The starting design is an antibody Fv directed at dUTP diphosphatase. The model cannot place it on the target with any certainty, so it begins without a defined interface.

Target sequence: MLIKFQRISAEAVIPSYAHPGDAGMDVFSTEEALIKAGERKNVRTGVKMEMPEGYAALVWDKSGLAAKDGIKTMAGVIDSGYRGEIVIVLVNLSQKDFEIKKGQKIAQMLIQKVERPEIEEAENLNESKRGEGGFGSTGLF

Starting design: VH: QVQLVQSGAEVKKPGASVKVSCKAFGYISFLYVLHWVRQAPGQGLEWVGWILTGFDMANYAQKFQGRVTMTRDTSISTAYMELSRLRSDDTAVYYCARENIVGLELDIWGQGTMVTVSS VL: DIQMTQSPSSVSASVGDRVTIACRASESVFDFLNWYQQRPGKAPQLLIYAADNLQSGVPSRFSGSGSGTDFTLTINSLQPEDFATYYCQQSYDDLWTFGGGTKLEIK

Structure prediction before any mutation:
Amino acid sequence: MLIKFQRISAEAVIPSYAHPGDAGMDVFSTEEALIKAGERKNVRTGVKMEMPEGYAALVWDKSGLAAKDGIKTMAGVIDSGYRGEIVIVLVNLSQKDFEIKKGQKIAQMLIQKVERPEIEEAENLNESKRGEGGFGSTGLF
Amino acid sequence: QVQLVQSGAEVKKPGASVKVSCKAFGYISFLYVLHWVRQAPGQGLEWVGWILTGFDMANYAQKFQGRVTMTRDTSISTAYMELSRLRSDDTAVYYCARENIVGLELDIWGQGTMVTVSS
Amino acid sequence: DIQMTQSPSSVSASVGDRVTIACRASESVFDFLNWYQQRPGKAPQLLIYAADNLQSGVPSRFSGSGSGTDFTLTINSLQPEDFATYYCQQSYDDLWTFGGGTKLEIK
Repeated sequence: MLIKFQRISAEAVIPSYAHPGDAGMDVFSTEEALIKAGERKNVRTGVKMEMPEGYAALVWDKSGLAAKDGIKTMAGVIDSGYRGEIVIVLVNLSQKDFEIKKGQKIAQMLIQKVERPEIEEAENLNESKRGEGGFGSTGLF
Repeated sequence: QVQLVQSGAEVKKPGASVKVSCKAFGYISFLYVLHWVRQAPGQGLEWVGWILTGFDMANYAQKFQGRVTMTRDTSISTAYMELSRLRSDDTAVYYCARENIVGLELDIWGQGTMVTVSS
Repeated sequence: DIQMTQSPSSVSASVGDRVTIACRASESVFDFLNWYQQRPGKAPQLLIYAADNLQSGVPSRFSGSGSGTDFTLTINSLQPEDFATYYCQQSYDDLWTFGGGTKLEIK
């Protein structure tokens, strides 16, 4: 399948996979921004995206930003019909200001096939081999 | 589907405080942003502020700084807006609305809560 | 704060007419501009996000255009249910702001 990106900022960096086998593509800032301690910032990527129907893009933290700098993405599911600029919303959970630089990796994005099942409320669920018996219910004999 | 259901109408005297609730039904992620927007009779929409319900983080319009407090109780999926030192020009319908952070817009609105401030 | 100015403040039109409503930001908000419809006695509803994208379920007679500071909402072939007040709103800055509104009345 094919994912299309359109630049709407001349300096935008097209998302890409850093290494063979990576699950997520890197997403880059197109702007400089300051995120004060305890604030959130809407960081522009300068790109729009098109993907096939039946798919969604899942926005995930860059682990280094989260673990080292206390910068958290607000979780987002980008539907296949969304055509606005991709914006990464970052929250600064640390006690110090954080600077975003132009071209910096600010998130990762996974392309996920999604199902839209019929949903039914049931009074009971079928028993499974695992059941509700807890750990070891799989028969260690 | 997500729904926002607000508390009922309130009548208050000048100088009092009011606390409006907004309860979420349906799927709500742990981290979501809830906005409060008010509308005085015959007037336009006025943004009051937002709260990030996963953390005690809020940001308020400068006009309301020092008089408004936004809080939440995640155990019952409810957010609150408290406005103190009420004046007659605080008479308005107060809405809660969910921010869709993908598009940065208010895609789900509560039904509104009328707050009347009169002597 | 980024000020949002709507014009006109009110407009009278007939069913079937084409109406345009302008919104101007005091500084660039890029494409972070939304449009809402509010029918009398109802909560606002999102019509258009990110300047020119229709919200799901919104009729195709509605369209948005513009970027930066100048934006337009267009309603082609007005229907009776379109007589309402329309608001623009910027979400570029963390301190969100609304335009003053445009009341669309039946002629």

All structures and effects described here come from a structure prediction model, not from measurement, and real binding may differ. Residues are numbered sequentially along each chain, not by an antibody scheme.

## Mutant 1: heavy-chain Y32G and F55Y, light-chain Y49R

These replacements remove a ring from CDR-H1, add a hydroxyl to CDR-H2 and put a charge in the light-chain framework. None of the original residues has assignable contacts. The mutant underperforms in silico, and the starting design remains the parent sequence. Its placement is still uncertain, so contacts cannot explain the loss.

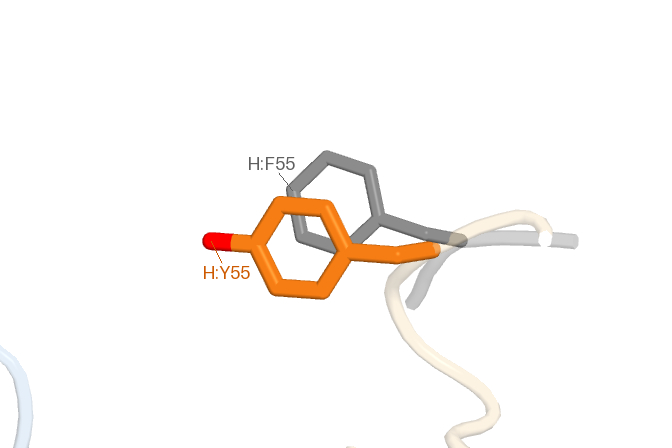
Heavy-chain F55Y, with the old binder laid onto the new pose, the old side chain gray and the new one orange; target residues, blue in close-ups, are too distant to appear here. The close-ups each come from a single predicted structure, whose polar contacts are dashed; some don't hold up in repeat predictions, and the text doesn't count them.

## Mutant 2: heavy-chain I101L

In CDR-H3, heavy-chain I101, which has no defined partner, becomes its isomer leucine. The result is a predicted gain, and the mutant becomes the parent sequence. The Fv now takes a definite position, with heavy-chain L101 against target M74. Moving the branch point away from the backbone may let the side chain fit this hydrophobic spot better.

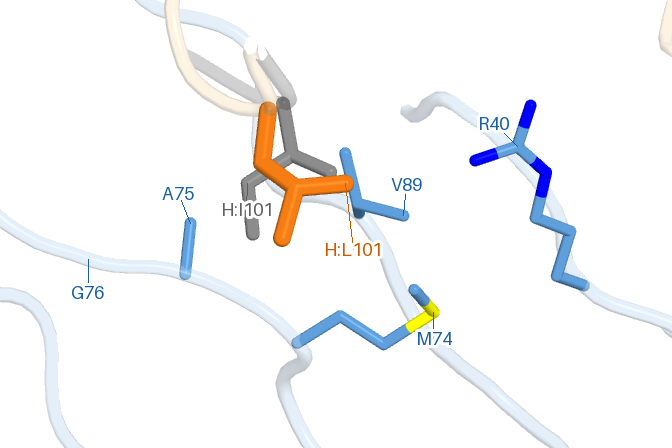
Heavy-chain I101L with target R40, M74, A75, G76 and V89.

## Mutant 3: heavy-chain F55Y and M57L, light-chain F30Y

In CDR-H2, heavy-chain F55 rests on target L93, and heavy-chain M57 on target G38 and V91. Light-chain F30 in CDR-L1 lies against target R44. With all three conservatively replaced, the mutant is predicted to bind more weakly and is dropped. It has no reliable placement, and the loss cannot be traced to any single replacement.

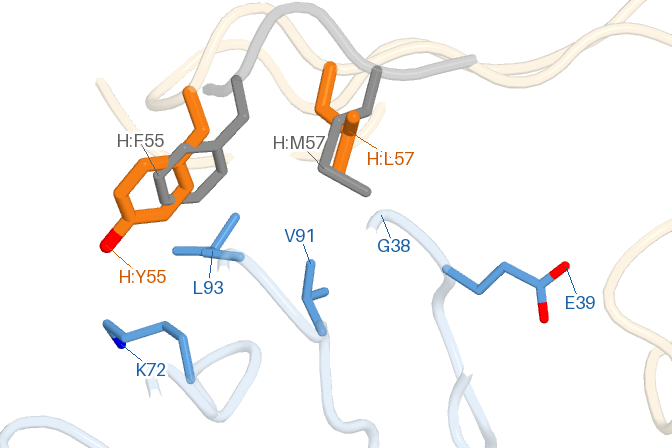
Heavy-chain M57L and F55Y with target G38, E39, K72, V91 and L93.

## Mutant 4: heavy-chain G103R

Arginine replaces heavy-chain G103, a CDR-H3 residue that only grazes target Y82. This mutant outperforms the parent sequence in silico and is carried forward. The arginine lies against Y82, and elsewhere light-chain Y92 gains a hydrogen bond to target E31. A long side chain with a flat, charged tip probably covers aromatic surface that glycine cannot reach.

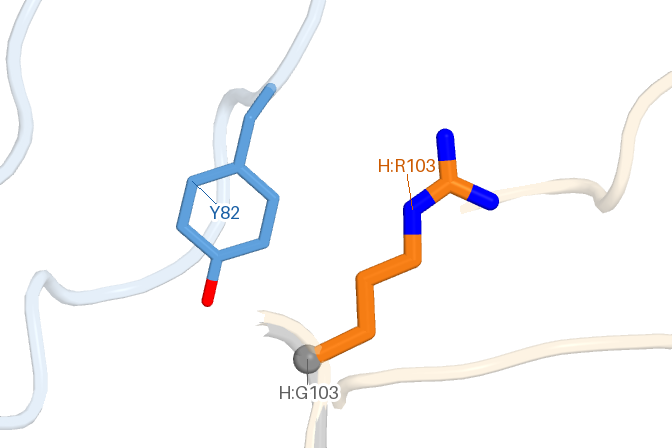
Heavy-chain G103R with target Y82.

## Mutant 5: heavy-chain L104T

Heavy-chain L104 in CDR-H3 sits on the target strand residues N42 and V87. Changing it to threonine brings a large predicted loss, so leucine stays. The model no longer settles on a binding position. Threonine is shorter and more polar, and likely fails to cover the nonpolar side chain of V87.

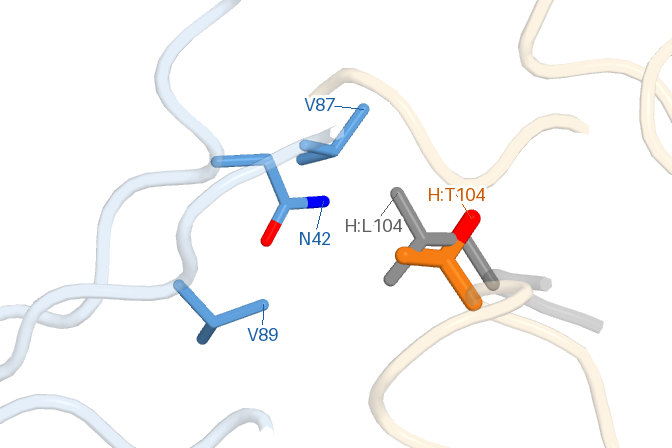
Heavy-chain L104T with target N42, V87 and V89.

## Mutant 6: heavy-chain L52R

Arginine takes the place of heavy-chain L52, which contacts target M74 and V91 from CDR-H2. By the model, the mutant is far less likely to bind, and it is discarded. Its position on the target becomes uncertain. The probable cause is a bulky charge forced against two hydrophobic side chains that cannot compensate for its lost water.

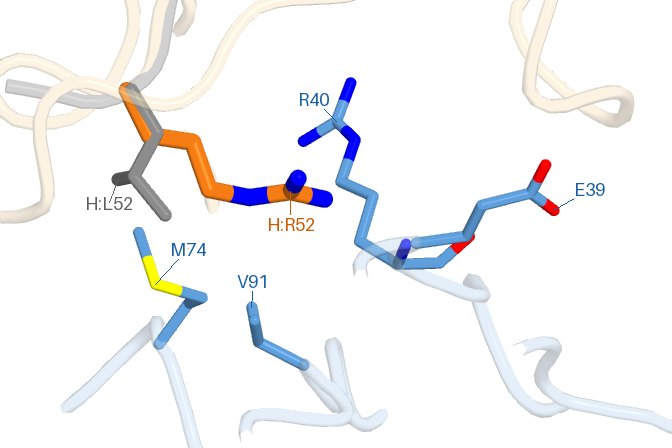
Heavy-chain L52R, laid onto the earlier design's pose, with target E39, R40, M74 and V91.

## Mutant 7: light-chain Y92N

Light-chain Y92 in CDR-L3 hydrogen-bonds to target E31 and leans on target R44. With asparagine there, predicted binding is essentially unchanged, and the parent sequence is retained. The smaller residue gives up both contacts and only brushes target N42. This suggests that the tyrosine side chain contributes less than its contacts imply.

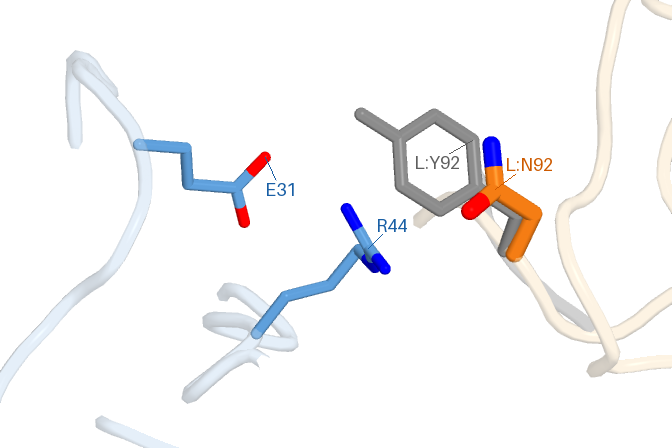
Light-chain Y92N with target E31 and R44.

## Mutant 8: heavy-chain H35Q, light-chain S91Q and D94N

Heavy-chain H35 in CDR-H1 has marginal contact with target R40. In CDR-L3, light-chain S91 makes a backbone hydrogen bond to target N42, and light-chain D94 forms a salt bridge with R40. Placing amides at all three positions leaves the design about level in silico, and none is kept.

Heavy-chain Q35 has no lasting contact, while light-chain Q91 preserves the backbone bond, which needs no particular side chain. Light-chain N94 loses the salt bridge and just reaches target R40 and K41. That charge pair seems dispensable, unless the other replacements offset its loss.

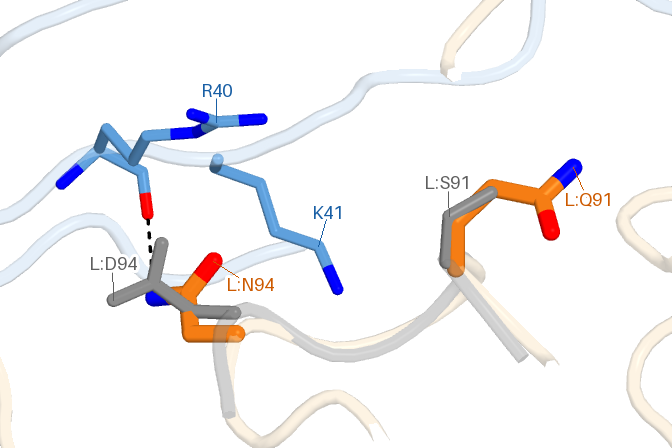
Light-chain D94N and S91Q with target R40 and K41.

## Mutant 9: heavy-chain R103E and L104P, light-chain F32L

Before replacement, heavy-chain R103 covers target Y82, heavy-chain L104 meets target N42 and V87, and light-chain F32 in CDR-L1 touches target R44 and V87. The mutant is far inferior by the score and is rejected. No dependable complex is modelled. Charge reversal, a proline constraint in CDR-H3 and loss of a ring could each contribute, though the result echoes mutant 5, which also removes heavy-chain L104.

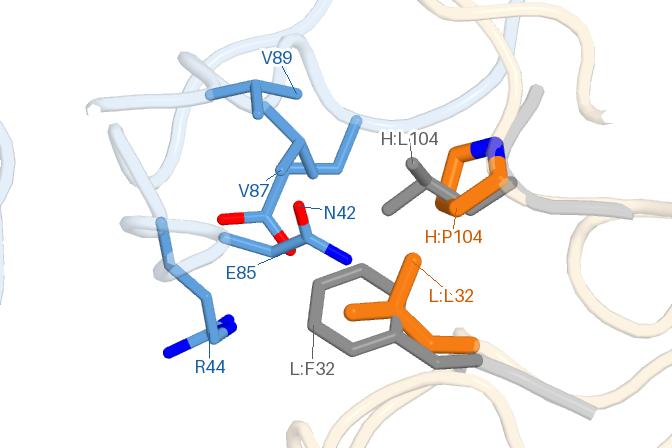
Light-chain F32L and heavy-chain L104P with target N42, R44, E85, V87 and V89.

## Mutant 10: heavy-chain F55Y, light-chain D94P

Heavy-chain F55, on target L93, gains a hydroxyl, and light-chain D94, salt-bridged to target R40, becomes proline. The mutant is predicted to bind more tightly, and both replacements enter the parent sequence. The tyrosine keeps the L93 contact, and the proline presses against R40. Proline may stiffen CDR-L3 enough to outweigh the lost charge pair, but this mutant alone cannot separate the two effects.

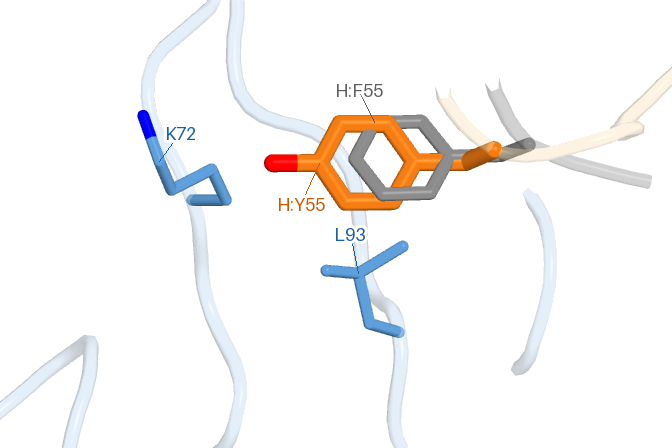
Heavy-chain F55Y with target K72 and L93.

## Mutant 11: heavy-chain D56G, light-chain F30Y and N53L

Heavy-chain D56 in CDR-H2 has no consistent partner, light-chain F30 lies on target R44, and light-chain N53 in CDR-L2 skims target R83. Together the replacements yield a predicted gain and are adopted. The glycine stays clear of the target, the tyrosine remains on R44, and the leucine lightly touches target R83 and G84. Such small contact changes do not explain the gain.

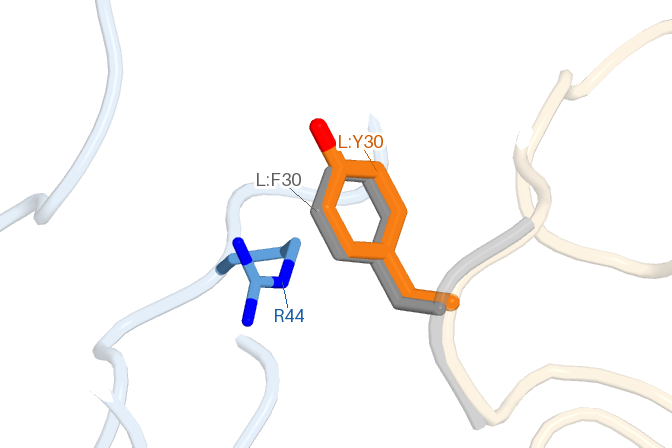
Light-chain F30Y with target R44.

## Mutant 12: heavy-chain M57L, light-chain P94D

Heavy-chain M57 now spans target G38, V91 and L93, while light-chain P94 abuts target R40. With leucine and aspartate in their places, the design underperforms in silico and is set aside. The leucine retains only G38. The aspartate still meets R40 but lies near the like-charged target E39. Reduced hydrophobic coverage and charge repulsion are both plausible causes.

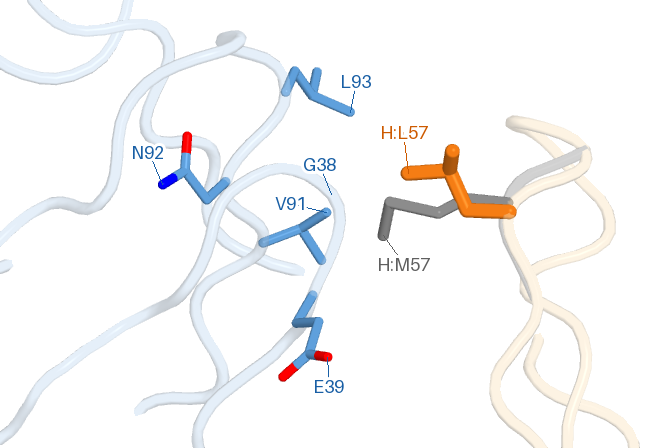
Heavy-chain M57L with target G38, E39, V91, N92 and L93.

## Mutant 13: heavy-chain I28T and L31E, light-chain W96F

In CDR-H1, heavy-chain I28 makes no stable contact and heavy-chain L31 rests on target M74. Light-chain W96 in CDR-L3 scarcely reaches target R40. The triple mutant is more likely to bind, by the model, and becomes the parent sequence.

Neither the threonine nor the phenylalanine engages the target steadily, and the glutamate only grazes target K72 and M74. Attraction to the lysine might help, but no salt bridge appears and the cause remains unresolved.

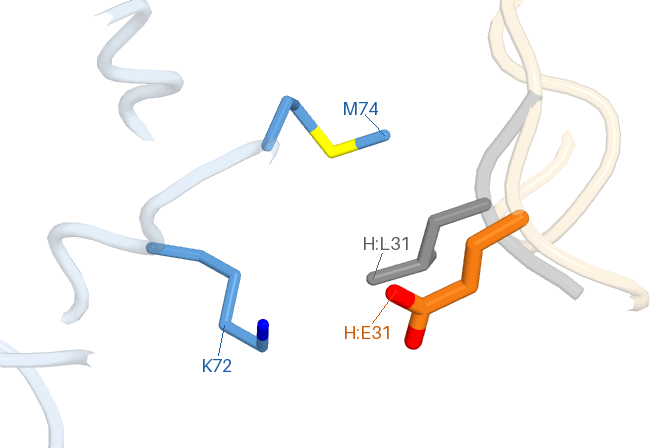
Heavy-chain L31E with target K72 and M74.

## Mutant 14: light-chain P94D

Light-chain P94, which sits against target R40, reverts to aspartate with no other change. A predicted loss follows, and proline is retained. The aspartate touches R40 without restoring the salt bridge, and light-chain Y92 loses a backbone hydrogen bond to target N42. This isolates a benefit of proline, which probably holds CDR-L3 in a shape suited to that bond.

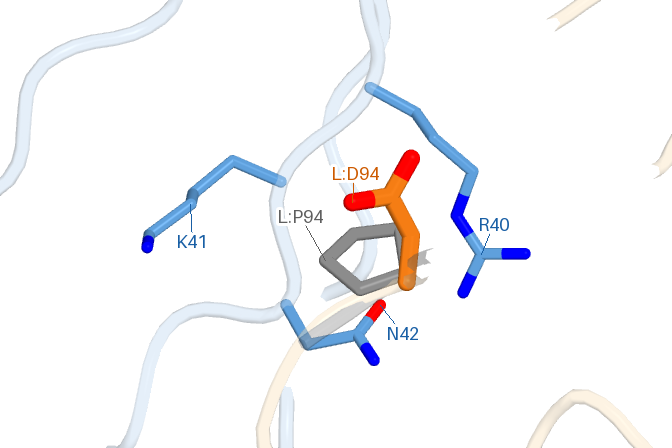
Light-chain P94D with target R40, K41 and N42.

## Mutant 15: heavy-chain T53I and E105S, light-chain P94D

Heavy-chain T53 in CDR-H2 and E105 in CDR-H3, neither in steady contact with the target, are replaced along with light-chain P94, which rests on target R40. The mutant is inferior by the score, and the parent sequence stands. The new heavy-chain residues likewise find no partner. The aspartate contacts R40, and the backbone bond from light-chain Y92 to target N42 again disappears, so removing the proline may be enough to account for the loss.

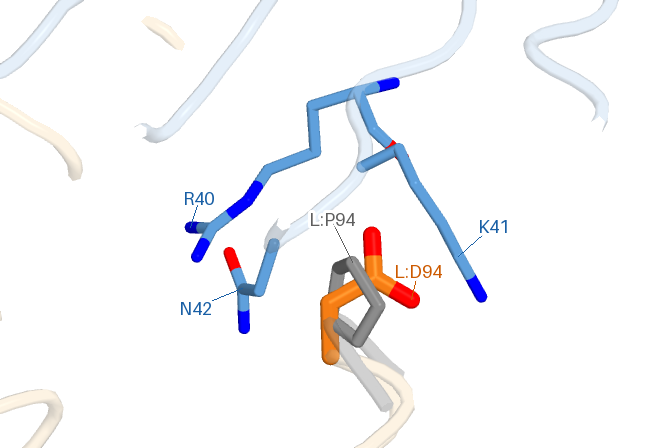
Light-chain P94D beside target R40, K41 and N42.

## The resulting design

Mutant 13 is the best design overall. It far outperforms the starting design in silico, and its interface is modelled with confidence. It carries heavy-chain I28T, L31E, F55Y, D56G, I101L and G103R, and light-chain F30Y, N53L, D94P and W96F.

Final sequence: VH: QVQLVQSGAEVKKPGASVKVSCKAFGYTSFEYVLHWVRQAPGQGLEWVGWILTGYGMANYAQKFQGRVTMTRDTSISTAYMELSRLRSDDTAVYYCARENLVRLELDIWGQGTMVTVSS VL: DIQMTQSPSSVSASVGDRVTIACRASESVYDFLNWYQQRPGKAPQLLIYAADLLQSGVPSRFSGSGSGTDFTLTINSLQPEDFATYYCQQSYDPLFTFGGGTKLEIK

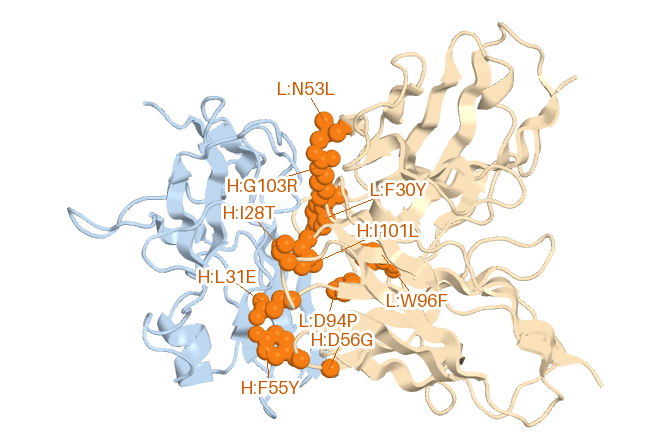
The whole final complex, with the target pale blue, the binder pale orange and the side chains that differ from the start as orange spheres.

## What the predictions favor

The predictions favor hydrophobic coverage of the target's strands and adjoining loops. In CDR-H3, this means heavy-chain L101 on target M74 and V89, heavy-chain L104 on target N42 and V87, and a long side chain such as heavy-chain R103 over target Y82. Heavy-chain V102, never varied, adds packing and a backbone hydrogen bond to Y82. In CDR-H2, heavy-chain L52, M57 and an aromatic residue at position 55 cover target V91 and L93.

Target R40 is met by heavy-chain W50 and a salt bridge from heavy-chain E99, both untested, and by light-chain position 94, where proline is preferred to aspartate. Light-chain aromatics at 30, 32 and 92 surround target R44, although the last appears replaceable. Light-chain S91 and Y92 form backbone hydrogen bonds to target N42.

The model argues most strongly against arginine at heavy-chain 52 and a small polar residue at heavy-chain 104. Leucine at heavy-chain 57, glutamate at heavy-chain 103, proline at heavy-chain 104 and leucine at light-chain 32 also warrant caution, though each appears only in combinations with a predicted loss.